The target is a SufE family protein from a Kiritimatiellia bacterium, possibly a single domain of it.

Target sequence: MNADPVELSVRERQALSRLLAIANPQQRLTELLRQAPTAPPDDQLCREAYTVPGCLSSLWIRGTLNNGRCHFDSYSDARIVHAAVAWLCGVYSGCEPAALAGHTSTLIADAGLASLLSHSRRNALAKAWAAMQKEAAILVRPHPVFSDT

The starting design was a 93-residue minibinder: MPDRPIERIVELFGLDEEEFEDDFEEDLDYLYEEYVKDFGDPKEAYKEAFRKVLYEYFMELRMIIVAEKNKDYEEVFEELMELFDEIVLELEN

Modelled complex:
Amino acid sequence: MNADPVELSVRERQALSRLLAIANPQQRLTELLRQAPTAPPDDQLCREAYTVPGCLSSLWIRGTLNNGRCHFDSYSDARIVHAAVAWLCGVYSGCEPAALAGHTSTLIADAGLASLLSHSRRNALAKAWAAMQKEAAILVRPHPVFSDT
Amino acid sequence: MPDRPIERIVELFGLDEEEFEDDFEEDLDYLYEEYVKDFGDPKEAYKEAFRKVLYEYFMELRMIIVAEKNKDYEEVFEELMELFDEIVLELEN
Repeated sequence: MNADPVELSVRERQALSRLLAIANPQQRLTELLRQAPTAPPDDQLCREAYTVPGCLSSLWIRGTLNNGRCHFDSYSDARIVHAAVAWLCGVYSGCEPAALAGHTSTLIADAGLASLLSHSRRNALAKAWAAMQKEAAILVRPHPVFSDT
Repeated sequence: MPDRPIERIVELFGLDEEEFEDDFEEDLDYLYEEYVKDFGDPKEAYKEAFRKVLYEYFMELRMIIVAEKNKDYEEVFEELMELFDEIVLELEN
């Protein structure tokens, strides 16, 4: 199934439009904190295989394929990172992997959030996107199962 | 230099400090290393980096407190800035 860059752009604009309706950027982050999942993470998520490397904060992201579309779960022990990554996961879950693999997300910057964050928080969000994109790239080209030969 | 500035905030609002304390020190070290390249005077570079990172963490905490404690956004800001000013004054002494 071919990537649809128009669908991805529409998803991003809709998500961004909802946040930009809040004029104050700090209140945008407050809204993301209120929306963030509060349940404890799935025990299977917080494993080495899903650890996002290079982050000061602990961050886990799992990408799976569901009917040809990406699905992302995440968790972080830093509340700001957890909330912002959950927002990104919500925007990009349901997208085709090929569309994400070739894409660059600017949502954090476009929402005016980057200037509110310390270096370690910005770094964690950059690493989160890189991890999501890497997972999407892997899902585009699954390896053949040995039984097919 | 001010003693455990993040702990003073989180105790005031009943938050868990473990999320922030090591991260604050790492962010401070990072910004100090950037500032010392630009400003030359290590003492002034440290003070400026400390002030900047403290403000970043105070604003992060403001957002968390408002979201979790359902408090008034401006009242939380004013309480945080009183403490911020006290800590900055200690830094200058």

The site on the target comprised a helical stretch from Gln26 to Arg34, a loop from Leu56 to Ser58, and two segments mixing loop and helix, Asp77 to Ile80 and Ser115 to Arg122. All structures and changes in binding described here were predicted, not measured. Each trial altered the binder and was compared with the parent sequence, the best design up to that point.

## Trial 1: positions 19, 26 and 56

Engineered into the starting design, glutamate 19 to glutamine, glutamate 26 to aspartate and glutamate 56 to phenylalanine tightened predicted binding. On helix 3, Glu56 had reached only target Ser118, whereas Phe56 also covered Leu116 and Leu117, a plausible hydrophobic gain. Loop residue 19 lost its salt bridge to target Arg79, and Asp26, on helix 2, stayed against target Leu56. The changes could not be credited separately here, and all three entered the parent sequence.

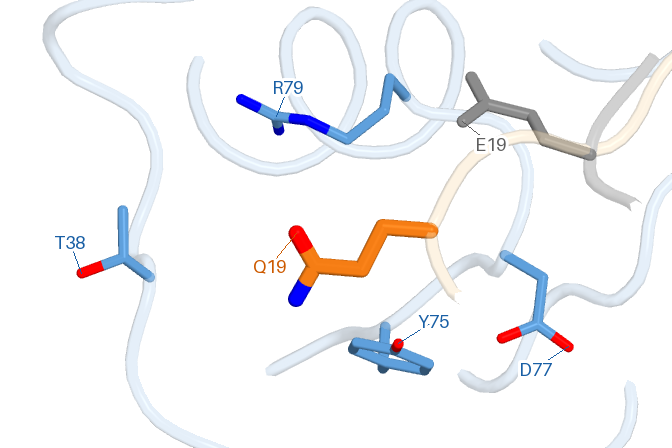
Glutamate 19 to glutamine near target Asp77 and Arg79, the old binder overlaid on the new pose, with the old side chain gray, the new orange and target residues blue. Only one of the repeated predictions is pictured each time, with dashes for its possible hydrogen bonds; only those that persist from model to model count as bonds in the text.

## Trial 2: position 21

According to the prediction, the glutamate 21 to histidine variant bound about as well as the parent sequence, which was kept. Glu21, on helix 2, had hydrogen-bonded to target Ser58, Asp77 and Arg121; histidine held no lasting contact. Removing a negative charge beside Asp77 may have offset the loss.

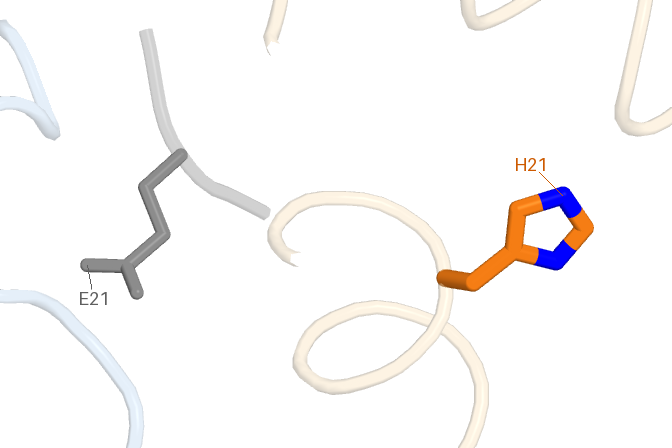
Glutamate 21 to histidine, the old binder overlaid on the new pose, with no target residue in range.

## Trial 3: position 64

Isoleucine 64 to leucine was evaluated, and the computed effect on binding was unfavorable. Both side chains lay against target Leu33 and Arg79 from helix 3, so the local contacts offered little explanation. Farther off, binder Tyr73 no longer rested on target Gln26 and Gln27, hinting that the altered shape disturbed the wider fit.

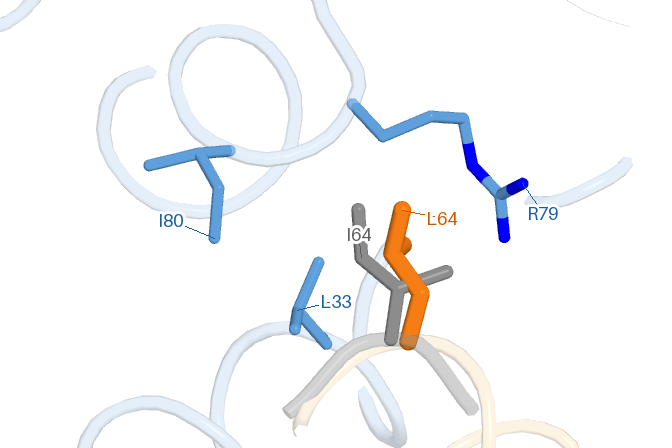
Isoleucine 64 to leucine beside target Leu33, Arg79 and Ile80.

## Trial 4: positions 18, 21 and 64

Glutamate 18 to leucine, glutamate 21 to arginine and isoleucine 64 to valine, placed in the parent sequence, shifted predicted binding unfavorably. Neither Leu18 nor Arg21 engaged the target, while Val64 still met target Leu33 and Arg79. Since position 21 had already shed its contacts harmlessly, the smaller valine was a reasonable, unproven suspect.

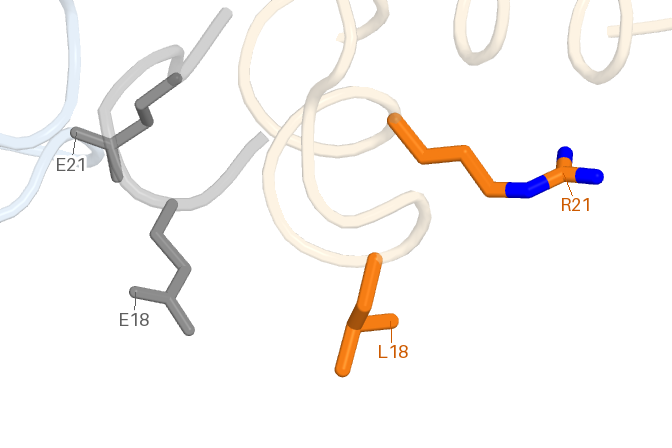
Glutamate 21 to arginine and glutamate 18 to leucine, the old binder overlaid on the new pose, with no target residue in range.

## Trial 5: positions 18, 63 and 73

Introduced together, glutamate 18 to alanine, methionine 63 to phenylalanine and tyrosine 73 to isoleucine greatly loosened predicted binding. Tyr73, on helix 4, had lain along target Gln26 and Gln27 and hydrogen-bonded to the Gln26 backbone; isoleucine did neither. Phe63 kept methionine's partners, target Gln26 and Leu29, but binder Val66 left target Thr30. The rigid ring may have fitted this helical face poorly.

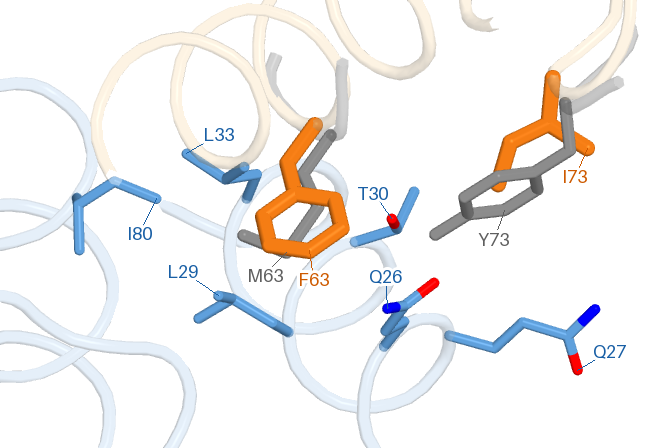
Methionine 63 to phenylalanine and tyrosine 73 to isoleucine near target Gln26, Gln27, Leu29 and Thr30.

## Trial 6: positions 56, 59 and 68

The variant with phenylalanine 56 to glutamate, methionine 59 to leucine and glutamate 68 to aspartate was predicted to bind far worse than the parent sequence. Glu56 gave up target Leu116 and Leu117, and the shorter Asp68 lost the salt bridge to target Arg79. Position 59 still only grazed target Gln26. The binder also shifted, perhaps because helix 3 had lost its hold at both positions 56 and 68.

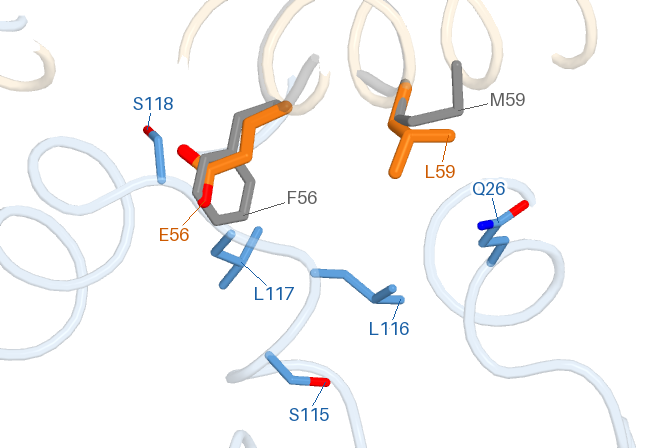
Phenylalanine 56 to glutamate and methionine 59 to leucine near target Gln26 and Ser115 to Ser118.

## Trial 7: positions 21, 23 and 67

For glutamate 21 to tryptophan, aspartate 23 to asparagine and alanine 67 to tryptophan, the computed verdict was strongly unfavorable. Trp21 sat clear of the target, and Asn23 lost aspartate's bonds to target Ser57 and Arg121. Where Ala67 had met target Leu33, tryptophan also reached Arg34, while binder Ile64 and Val66 came off target Leu33 and Thr30. Its bulk may have wedged the helices apart.

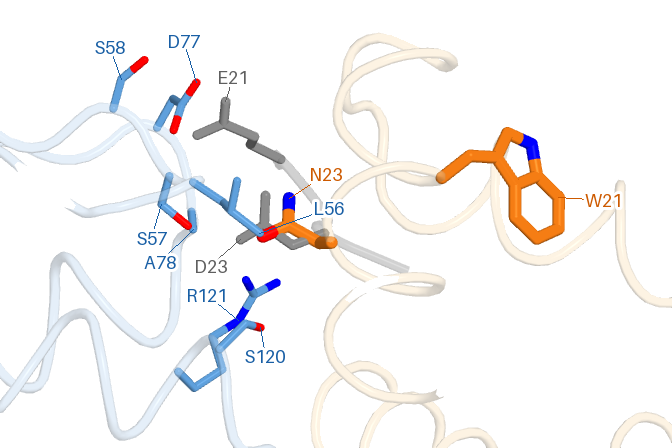
Aspartate 23 to asparagine and glutamate 21 to tryptophan near target Leu56, Ser57, Asp77 and Arg121.

## Trial 8: positions 56, 59 and 68

Phenylalanine 56 to tyrosine, methionine 59 to phenylalanine and glutamate 68 to glycine shifted modelled binding sharply for the worse. Tyr56 preserved the contacts with target Leu116 to Ser118, and Phe59 merely brushed target Gln26. Glycine abolished the salt bridge to target Arg79 and may have destabilized helix 3. Binder Arg62 also lost its hydrogen bond to target Gln26.

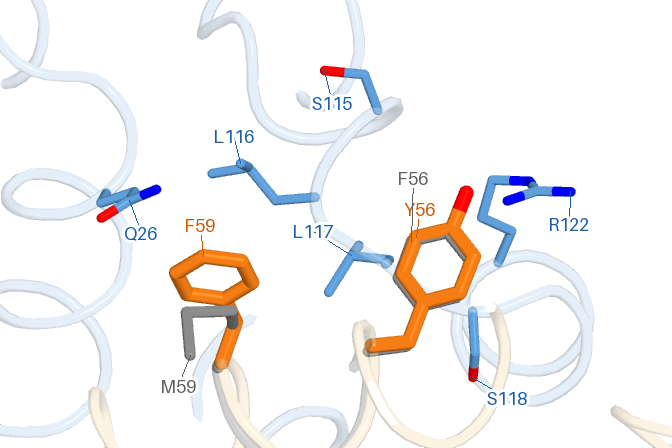
Phenylalanine 56 to tyrosine and methionine 59 to phenylalanine near target Gln26, Leu116, Leu117 and Ser118.

## Trial 9: position 21

Engineered into the parent sequence, glutamate 21 to aspartate roughly preserved predicted binding and was not adopted. The shorter acid stayed against target Asp77 and Ala78 but lost the hydrogen bonds to Ser58. As with histidine, those bonds appeared dispensable.

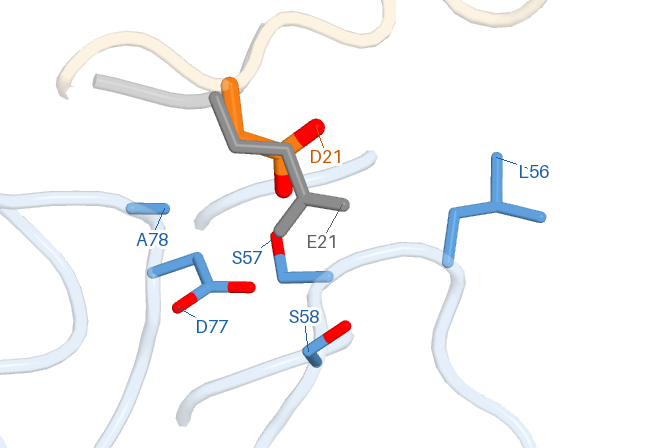
Glutamate 21 to aspartate beside target Ser58, Asp77 and Ala78.

## Trial 10: positions 26, 64 and 67

According to the prediction, the variant with aspartate 26 to leucine, isoleucine 64 to glutamate and alanine 67 to serine bound worse than the parent sequence. Leu26 remained on target Leu56, and Glu64 gained a salt bridge to target Arg79. However, Glu64 and Ser67 both set polar groups against target Leu33, which may have cost more than the bridge returned.

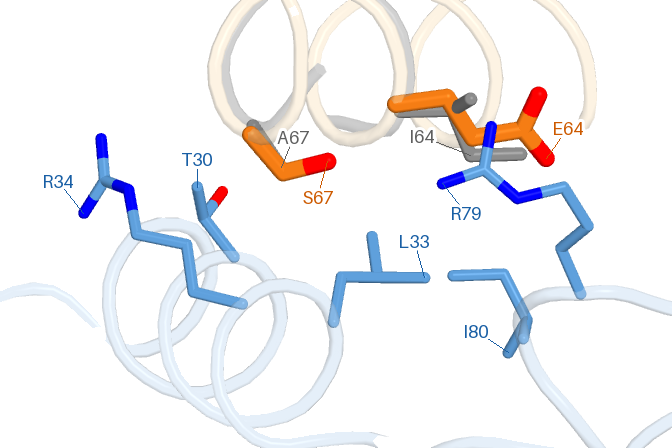
Isoleucine 64 to glutamate and alanine 67 to serine near target Leu33, Arg79 and Ile80.

## Trial 11: positions 22, 60 and 67

Aspartate 22 to methionine, glutamate 60 to lysine and alanine 67 to glutamate were evaluated together, and the prediction was strongly unfavorable. The binder could not be placed reliably, so its new contacts were unknown. Glu60 had paired with target Arg121, which lysine would be expected to repel, and Glu67 would bring charge to target Leu33.

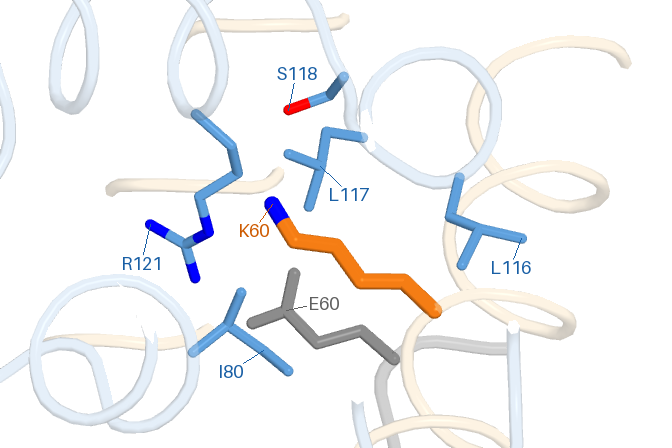
Glutamate 60 to lysine near target Ile80 and Arg121, the variant overlaid on the parent sequence's pose.

## Trial 12: positions 20, 22 and 66

Phenylalanine 20 to asparagine, aspartate 22 to glutamate and valine 66 to isoleucine moved computed binding in an unfavorable direction. Asn20 gained a hydrogen bond to target Arg121, Glu22 stayed peripheral, and Ile66 kept valine's contact with target Thr30. Binder Tyr73 no longer lay against target Gln26 and Gln27, but the contacts did not single out a cause.

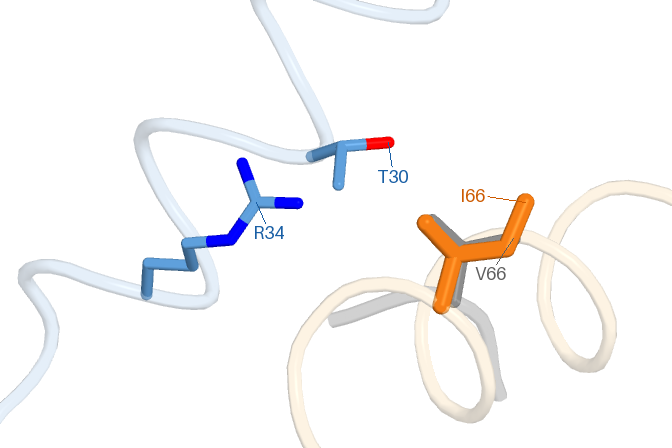
Valine 66 to isoleucine beside target Thr30 and Arg34.

## Trial 13: positions 26, 66 and 68

Built into the parent sequence, aspartate 26 to valine, valine 66 to alanine and glutamate 68 to tyrosine loosened predicted binding. Val26 stayed on target Leu56. Ala66 traded contact with target Thr30 for a backbone hydrogen bond to Arg34, and Tyr68 only skimmed target Arg79, without the salt bridge. Either loss could have contributed.

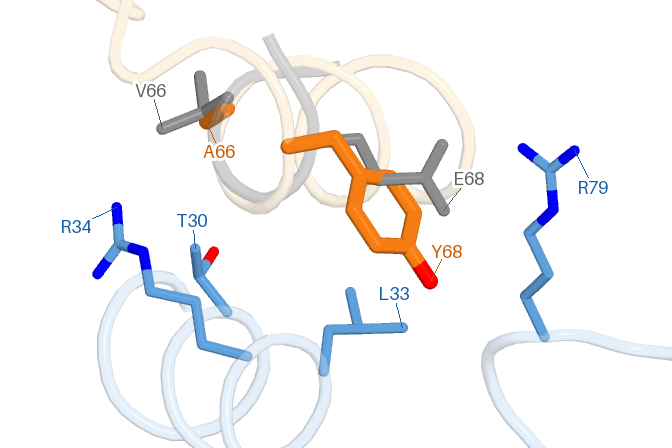
Valine 66 to alanine and glutamate 68 to tyrosine near target Thr30, Leu33, Arg34 and Arg79.

## Trial 14: position 56

The phenylalanine 56 to glutamate variant was predicted to bind worse than the parent sequence. Glutamate retained target Ser118 but left Leu116 and Leu117. This reversal isolated the ring's contribution and supported a hydrophobic explanation for the gain in trial 1. The larger drop in trial 6 therefore probably involved position 59 or 68 too.

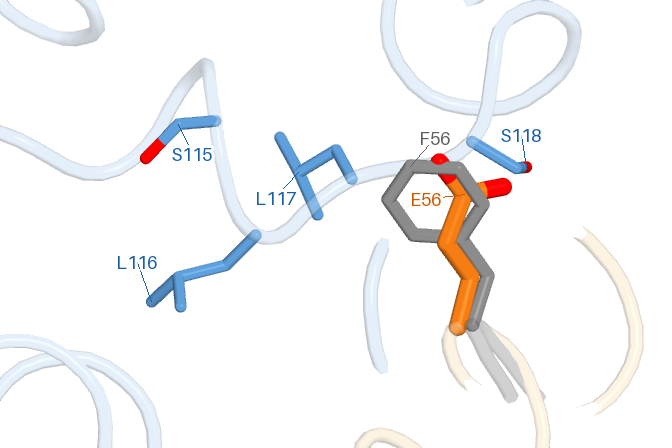
Phenylalanine 56 to glutamate beside target Ser115 to Ser118.

## Trial 15: position 60

Glutamate 60 to tyrosine was assessed, and the modelled effect on binding was strongly unfavorable. Tyrosine lay against target Ile80 and Arg121 and added hydrogen bonds to Leu116 and Ser118, but the Arg121 salt bridge was gone, as was binder Tyr73's packing. The new bonds apparently could not make up for the lost charge pair and added bulk.

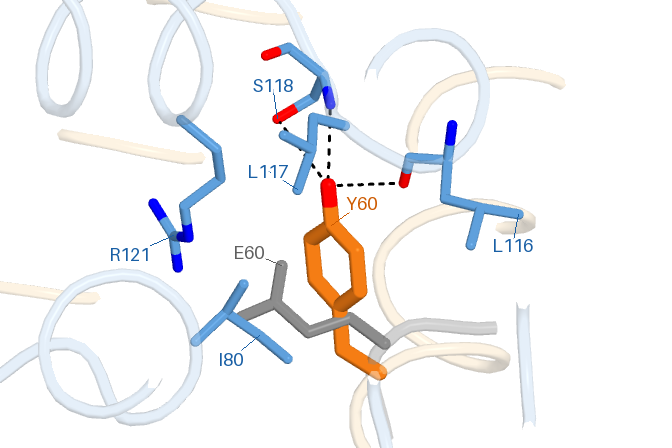
Glutamate 60 to tyrosine among target Ile80, Leu116, Ser118 and Arg121.

## Trial 16: position 27

Aspartate 27 to methionine, placed in the parent sequence, shifted predicted binding steeply downward. From helix 2, Asp27 had hydrogen-bonded to target Ser118 and Ser120 and to the backbone of His119 and Ser120. Methionine merely leaned on His119. A compact carboxylate seemed well matched to this cluster of donors.

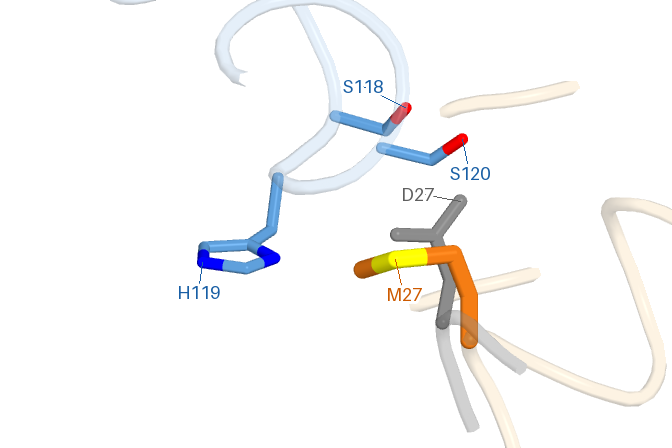
Aspartate 27 to methionine beside target Ser118, His119 and Ser120.

## Trial 17: position 89

Introduced alone, leucine 89 to glutamate left predicted binding about where it was, and the parent sequence stood. Neither side chain engaged the target from this part of helix 4, which likely explained the indifference.

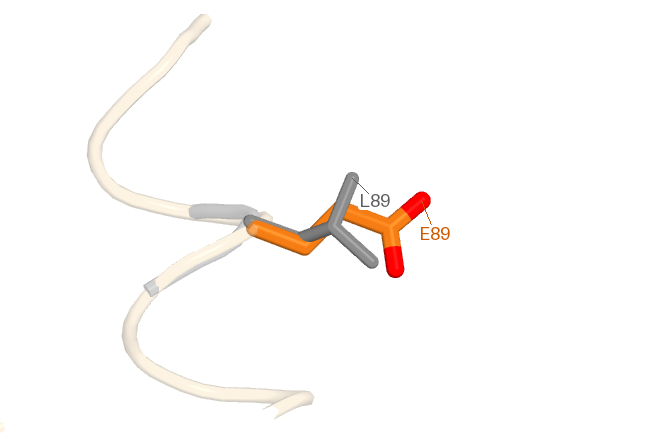
Leucine 89 to glutamate, with no target residue in range.

## Trial 18: position 23

According to the prediction, the aspartate 23 to isoleucine variant bound better than the parent sequence, and it was adopted. Isoleucine gave up the bonds to target Ser57 and Arg121 but stayed on target Leu56, a natural partner for a nonpolar side chain. The nearby binder loop also engaged, with Asp16 pairing with target Arg79 and Glu17 resting on target Asp77 and Ala78. Either effect may have supplied the gain.

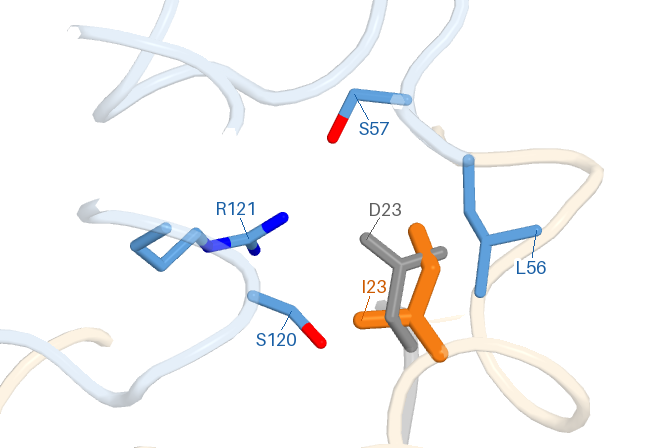
Aspartate 23 to isoleucine near target Leu56, Ser57, Ser120 and Arg121.

## What the target wants

The best design carried Gln19, Ile23, Asp26 and Phe56. It had a confidently modelled interface and was predicted to bind far better than the starting design.

Final sequence: MPDRPIERIVELFGLDEEQFEDIFEDDLDYLYEEYVKDFGDPKEAYKEAFRKVLYFYFMELRMIIVAEKNKDYEEVFEELMELFDEIVLELEN

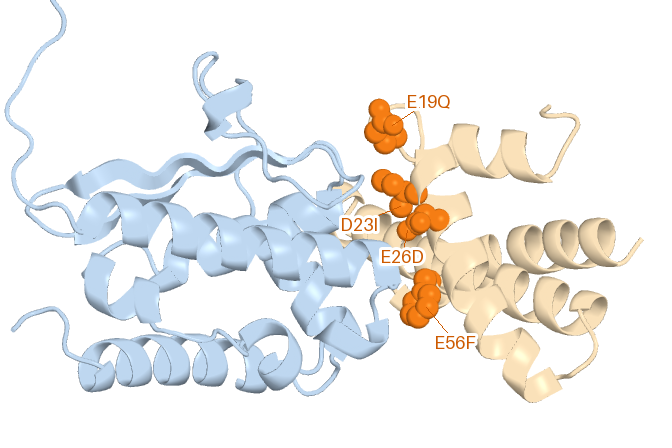
The final complex, with the target pale blue, the binder pale orange and side chains differing from the start as orange spheres.

The predictions favor nonpolar side chains against the target's leucines and acids at selected polar sites. Single changes gave the firmest support to binder Phe56 over target Leu116 and Leu117, Ile23 against target Leu56, Ile64 against target Leu33 and Arg79, Asp27 at target Ser118 to Ser120, and Glu60 paired with target Arg121.

Combined changes suggested, less securely, keeping binder Glu68 within reach of target Arg79, a small nonpolar residue at 67, and Met63, Val66 and Tyr73 along the target's Gln26 to Thr30 face. Binder positions 21 and 89 tolerated the single changes tried.

The predictions argue against removing the acids at binder positions 27 and 60, putting glutamate at 56, or reshaping 64, and probably against bulk or charge at 67. Extra hydrogen bonds or salt bridges alone were a poor guide to predicted binding.